Interviewer: The target is 6-carboxy-5,6,7,8-tetrahydropterin synthase: MYELIVQSHFDAAHYLRDYPGKCAQVHGHSWDVEVVLQGEQLDNLGMLVDFGIVKAELNRICDQLDHKMINEHSYFQEHNPTAENLARFFHEQLTEWVKTRYSHIIVASVEVWESPRASIRYKAI

The starting minibinder is: NEEVARGLARQIRKAMRSPLPKKEMELYVMGLKYWLKVNPDEDPEVRELARQAIAFLEAEIAKQ

Designer: All structures and outcomes here are computed predictions about the interface, not measurements.

Interviewer: What does Leu27Tyr do in the binder's second helix?

Designer: Leu27 rests against target Asp11, Ala12 and Gly28. With tyrosine, predicted affinity falls. The binder cannot be placed reliably, perhaps because the ring is too large to lie against these strands.

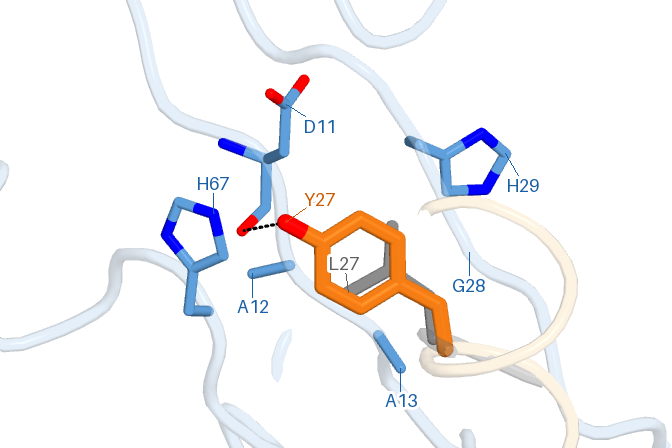
Leu27Tyr near target Asp11, Ala12 and Gly28, with the old side chain gray, the new orange and target residues blue. In every panel, a dashed line is a polar contact in that particular model; the discussion ignores those that don't recur across predictions.

Interviewer: And Lys37Arg, further along that helix?

Designer: Lys37 forms a salt bridge with target Glu72. Predicted affinity is essentially unchanged. Arginine keeps the charge and the bridge, and the starting design remains the template.

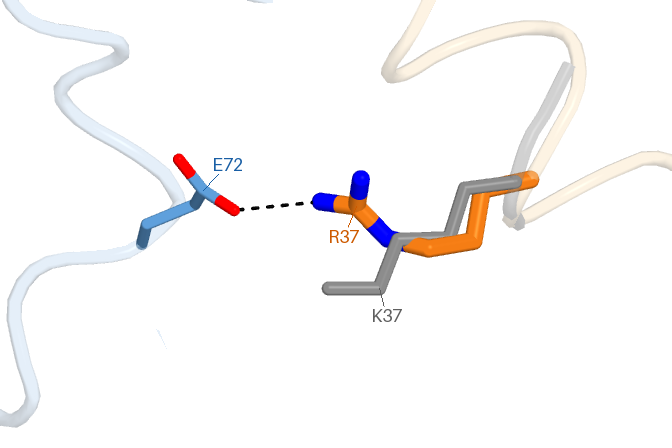
Lys37Arg beside target Glu72.

Interviewer: What about Met30Lys?

Designer: Met30, also in helix 2, lies against target His67, Lys68 and Met69. This variant is a poorer predicted binder. Its placement is uncertain; a charge may substitute badly for that hydrophobic contact in the starting arrangement.

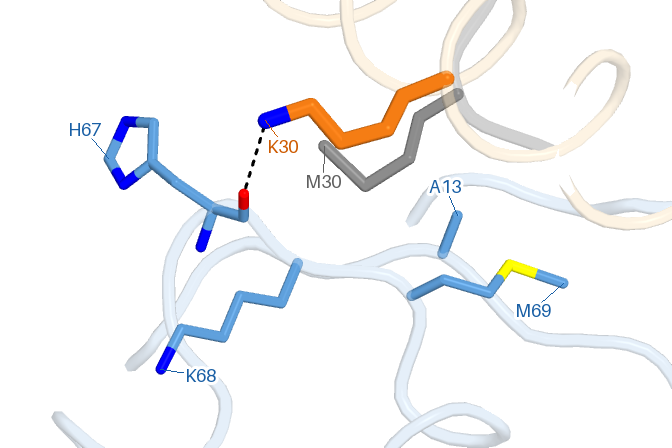
Met30Lys near target His67, Lys68 and Met69.

Interviewer: How does Asn39Ile fare?

Designer: This loop asparagine grazes target Tyr15. The substitution is computed to be unfavorable. No dependable pose emerges, and so faint a contact doesn't explain why.

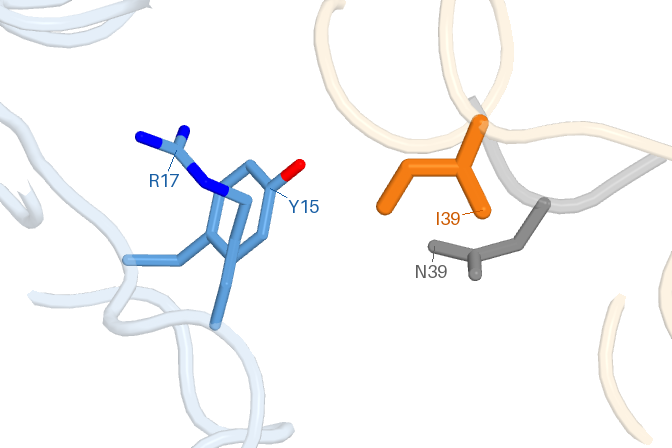
Asn39Ile near target Tyr15 and Arg17.

Interviewer: What happens with Leu8Val/Ser18Ala/Met30Lys/Glu42Asp?

Designer: Leu8 in helix 1 and loop residues Ser18 and Glu42 lack steady contacts, while Met30 covers target His67 to Met69. Predicted affinity rises, and this becomes the template. The binder shifts: Val8 meets target Lys22 and Ala24, Asp42 bridges to that lysine, Lys30 only brushes target His67, and Ala18 stays free. Binder Val4 also gains target Lys22, and binder Lys23 and Leu27 reach target His67. The new seating may offset losing methionine, but no single substitution can be credited.

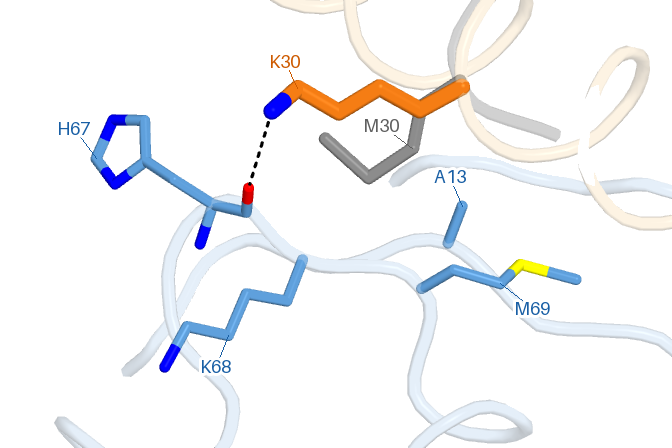
Met30Lys beside target Ala13 and His67 to Met69.

Interviewer: And Tyr28Phe/Trp35Tyr/Ala50Val?

Designer: Tyr28 touches target Val26; Trp35 nestles among target Tyr15, Lys22, Cys23 and Val26; and Ala50, in helix 3, meets that cysteine. The variant underperforms badly in silico, with no reliable placement. Possibly tyrosine cannot fill the tryptophan's space, though the other changes may contribute.

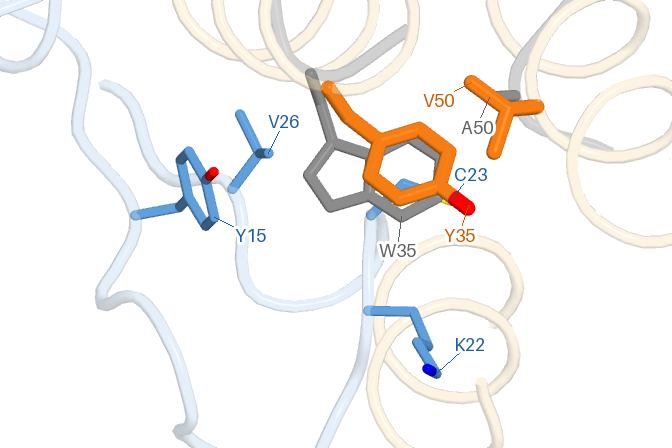
Trp35Tyr and Ala50Val overlaid on the template's pose near target Tyr15, Lys22, Cys23 and Val26.

Interviewer: What about Tyr28Phe/Gly31Val/Lys37Asp/Asp42Glu?

Designer: Tyr28 contacts target Val26, Gly31 skims target Ala13, Val26 and Met69, Lys37 now just reaches target Glu72, and Asp42 pairs with target Lys22. Predicted affinity falls sharply. The pose is unresolved, but valine may crowd the helix's close approach, and aspartate could repel target Glu72.

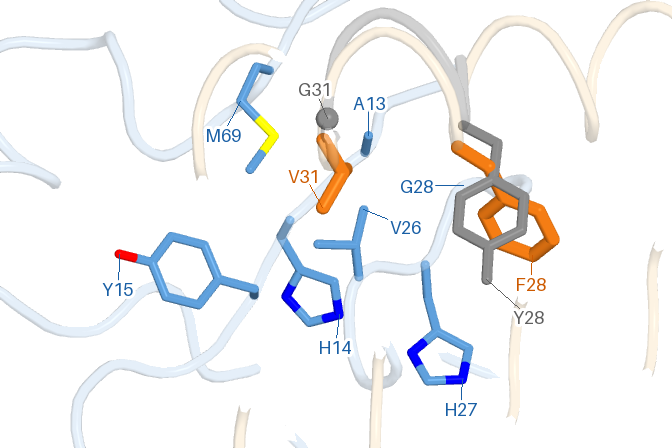
Tyr28Phe and Gly31Val overlaid on the template's pose near target Ala13, Val26 and Met69.

Interviewer: What does Lys37Arg do on this template?

Designer: Here Lys37 makes only glancing contact with target Glu72. The substitution is expected to enhance affinity and is carried forward. Arginine restores the salt bridge, although binder Leu27 loses target Gly28. Its extra reach probably matters in the shifted pose, whereas lysine sufficed originally.

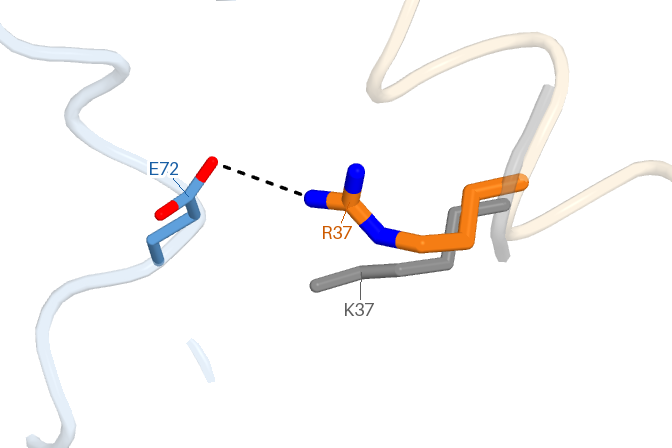
Lys37Arg facing target Glu72.

Interviewer: And Val8Leu/Lys30Met/Asp42Glu?

Designer: Val8 touches target Ala24, Lys30 lies against target His67, and Asp42 bridges to target Lys22. This is a much poorer predicted binder. Met30 regains its original contacts, but Leu8 and Glu42 disengage, and binder Val4 and Leu32 lose target Lys22 and Cys23, respectively. Loosening that patch seems to outweigh the gains.

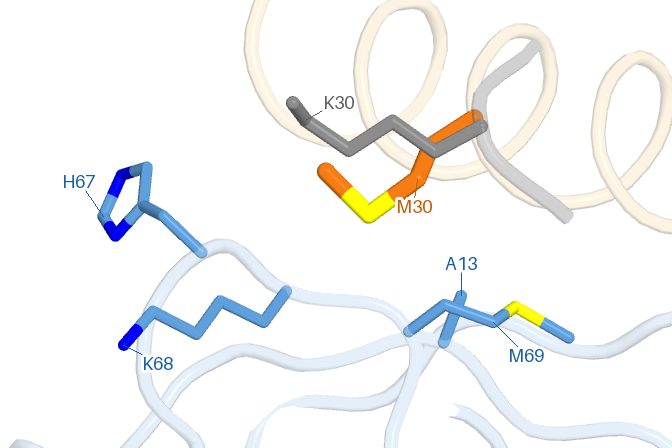
Lys30Met near target Ala13 and His67 to Met69.

Interviewer: How about Gln11Glu/Lys30Met/Asp42Glu?

Designer: Gln11, in helix 1, hydrogen-bonds to target His27, while the other two engage target His67 and Lys22. The combination is computed to be strongly unfavorable. Glu11 loses the hydrogen bond and merely grazes target Ala24, yet Glu42 keeps the bridge and Met30 covers target His67 to Met69. The lost bond may contribute, but the contacts don't explain so large a drop.

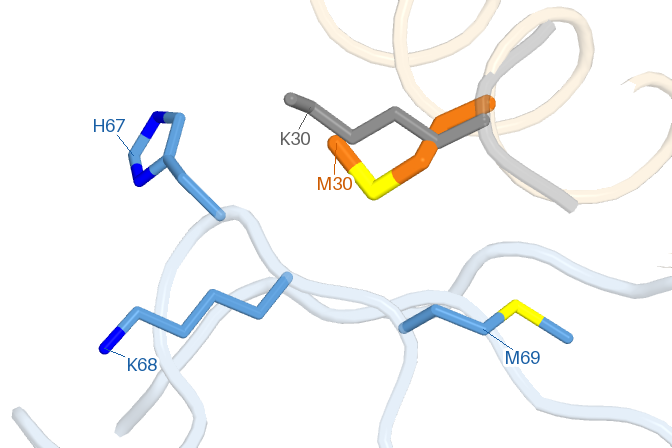
Lys30Met beside target His67, Lys68 and Met69.

Interviewer: What comes of Ala18Ser/Glu24Gly/Trp35Phe?

Designer: Ala18 has no lasting contact, Glu24 in helix 2 sits near the like-charged target Asp11, and Trp35 spans target Tyr15, Lys22, Cys23 and Val26. Predicted affinity falls steeply, leaving no trustworthy pose. A smaller ring and a helix-loosening glycine may outweigh any relief from repulsion.

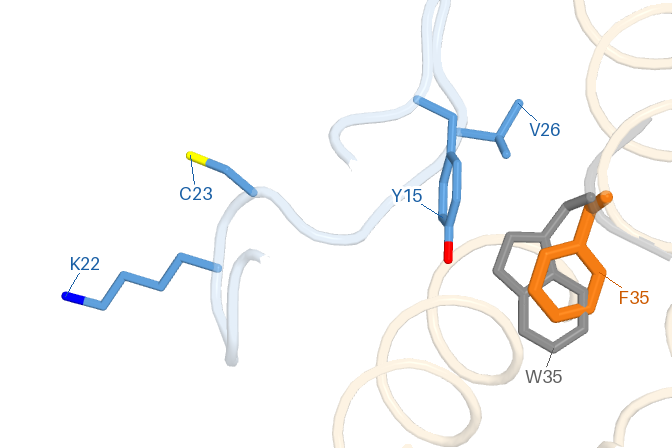
Trp35Phe among target Tyr15, Lys22, Cys23 and Val26.

Interviewer: And Leu27Tyr on the current template?

Designer: Leu27 now touches target Asp11, Ala12 and His67. Tyrosine is expected to reduce affinity greatly. Placement is again uncertain, suggesting that neither arrangement has room for the ring.

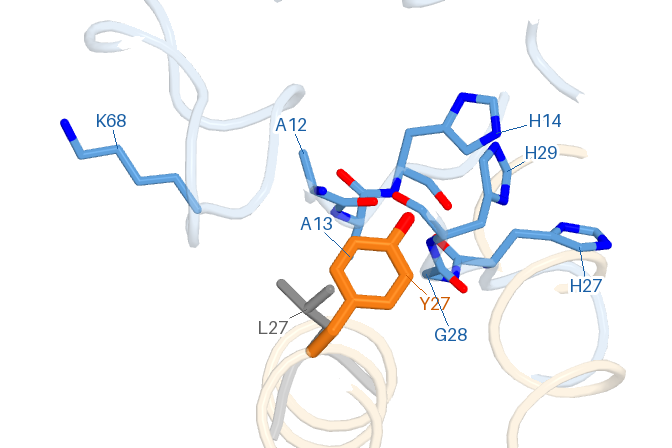
Leu27Tyr overlaid on the template's pose near target Ala12, Gly28 and Lys68.

Interviewer: What about Gly7Arg/Leu27Trp/Arg37Asn/Ala50Trp?

Designer: Gly7 in helix 1 brushes target Ala24, Leu27 sits as before, Arg37 pairs with target Glu72, and Ala50 meets target Cys23. The variant underperforms severely in silico and finds no clear pose. Three enlarged side chains could obstruct the approach, and asparagine cannot form the salt bridge.

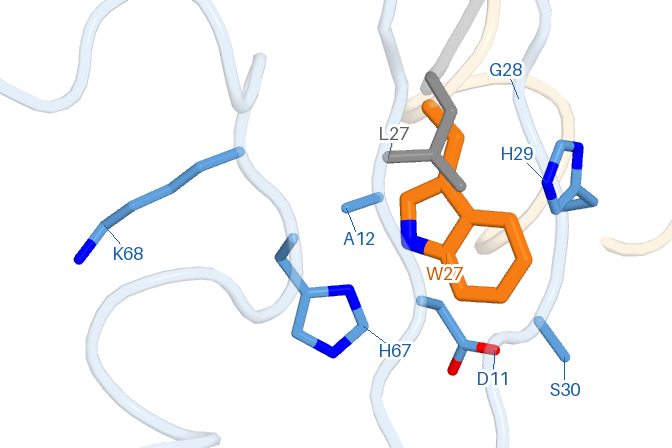
Leu27Trp overlaid on the template's pose near target Asp11, Ala12 and His67.

Interviewer: And Gly31Leu/Leu32Val/Trp35Asn, all in helix 2?

Designer: Gly31 lies just off target Ala13, Val26 and Met69, while Leu32 and Trp35 both contact target Cys23 and Val26. The result is a far poorer predicted binder, of uncertain orientation. It plausibly adds bulk where space is tight while stripping away useful hydrophobic surface.

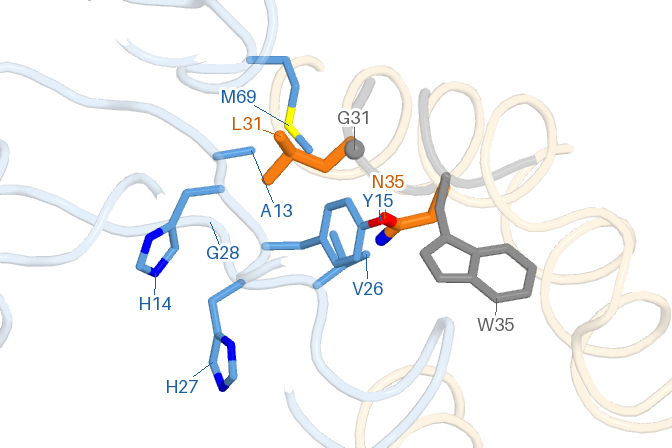
Trp35Asn and Gly31Leu overlaid on the template's pose near target Tyr15, Val26 and Met69.

Interviewer: How does Gln11Glu/Leu20Asp/Glu24Phe fare?

Designer: Gln11 hydrogen-bonds to target His27, loop residue Leu20 has no steady partner, and Glu24 faces target Asp11. Predicted affinity rises greatly, making this the template. Phe24 lies across target Asp11, Gly28, His29 and Ser30. Glu11 here keeps the hydrogen bond and leans on the histidine, while Asp20 stays free. Binder Lys23 gains a bridge to target Asp66, and binder Lys30 now hydrogen-bonds to the backbone of target His67. Replacing charge repulsion with aromatic packing is a likely contributor, though no variant isolates it.

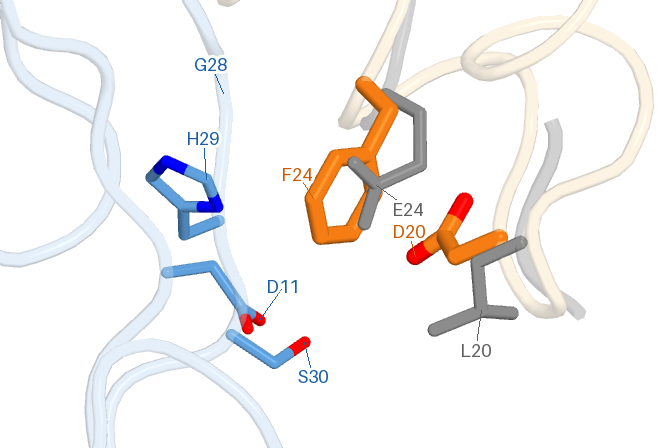
Glu24Phe and Leu20Asp with target Asp11, Gly28, His29 and Ser30.

Interviewer: What happens with Val8Ala/Glu26Ser/Gly31Ala/Tyr34Arg?

Designer: Val8 touches target Cys23 and Ala24. In helix 2, Glu26 hydrogen-bonds to target His67, Gly31 skims target Val26 and Met69, and Tyr34 lies among target Tyr15, Met69, Asn71 and Glu72. The set is computed to be highly unfavorable, with no dependable placement. Shortened side chains, crowding at position 31 or the lost ring could each be responsible.

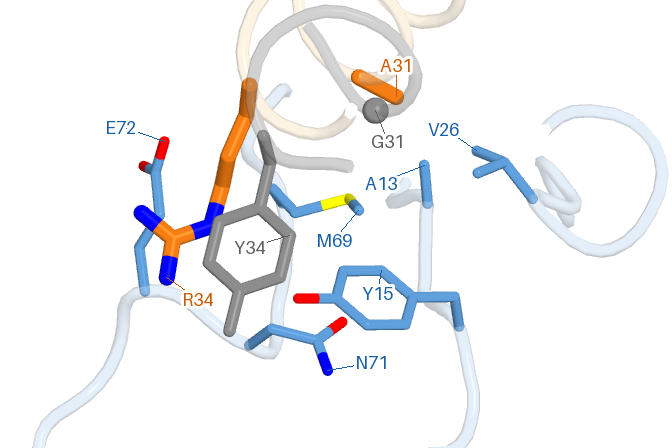
Tyr34Arg and Gly31Ala near target Tyr15, Val26, Met69 and Glu72.

Interviewer: Which design is best overall?

Designer: The one carrying Leu8Val/Gln11Glu/Ser18Ala/Leu20Asp/Glu24Phe/Met30Lys/Lys37Arg/Glu42Asp. It is a far better predicted binder than the start, with a confidently modelled interface: NEEVARGVAREIRKAMRAPDPKKFMELYVKGLKYWLRVNPDDDPEVRELARQAIAFLEAEIAKQ

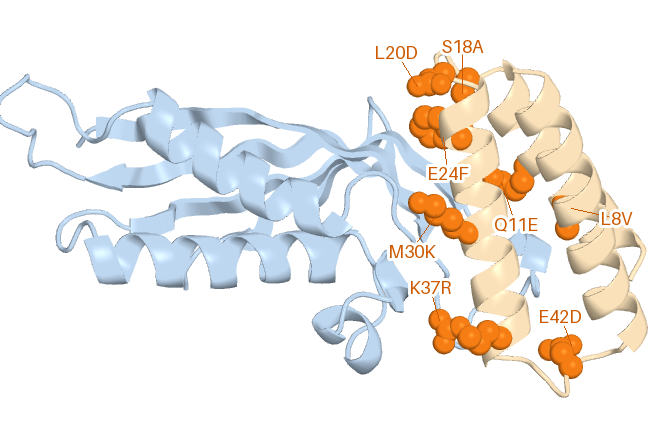
The final complex, with the target pale blue, the binder pale orange and side chains that differ from the start as orange spheres.

Interviewer: What does this target want from a binder?

Designer: The predictions favor a close-fitting second helix, with Phe24 and a medium-sized, aliphatic Leu27 against the target's strands, a tiny Gly31, and aromatic Tyr28, Tyr34 and Trp35 around target Val26, Tyr15 and Met69. Polar partners surround that core: binder Lys23 for target Asp11 and Asp66, Arg37 for target Glu72, Glu11 for target His27, Glu26 and Lys30 for target His67, and Asp42 for target Lys22. Small hydrophobic side chains at binder positions 4, 8, 46 and 50 cover target Lys22 to Ala24.

They disfavor tyrosine at binder position 27 and isoleucine at 39. Less certainly, since these changes came in groups, they argue against enlarging Gly31 or Ala50, shrinking Trp35, replacing Tyr34, lengthening Asp42, or leaving an acid facing target Asp11.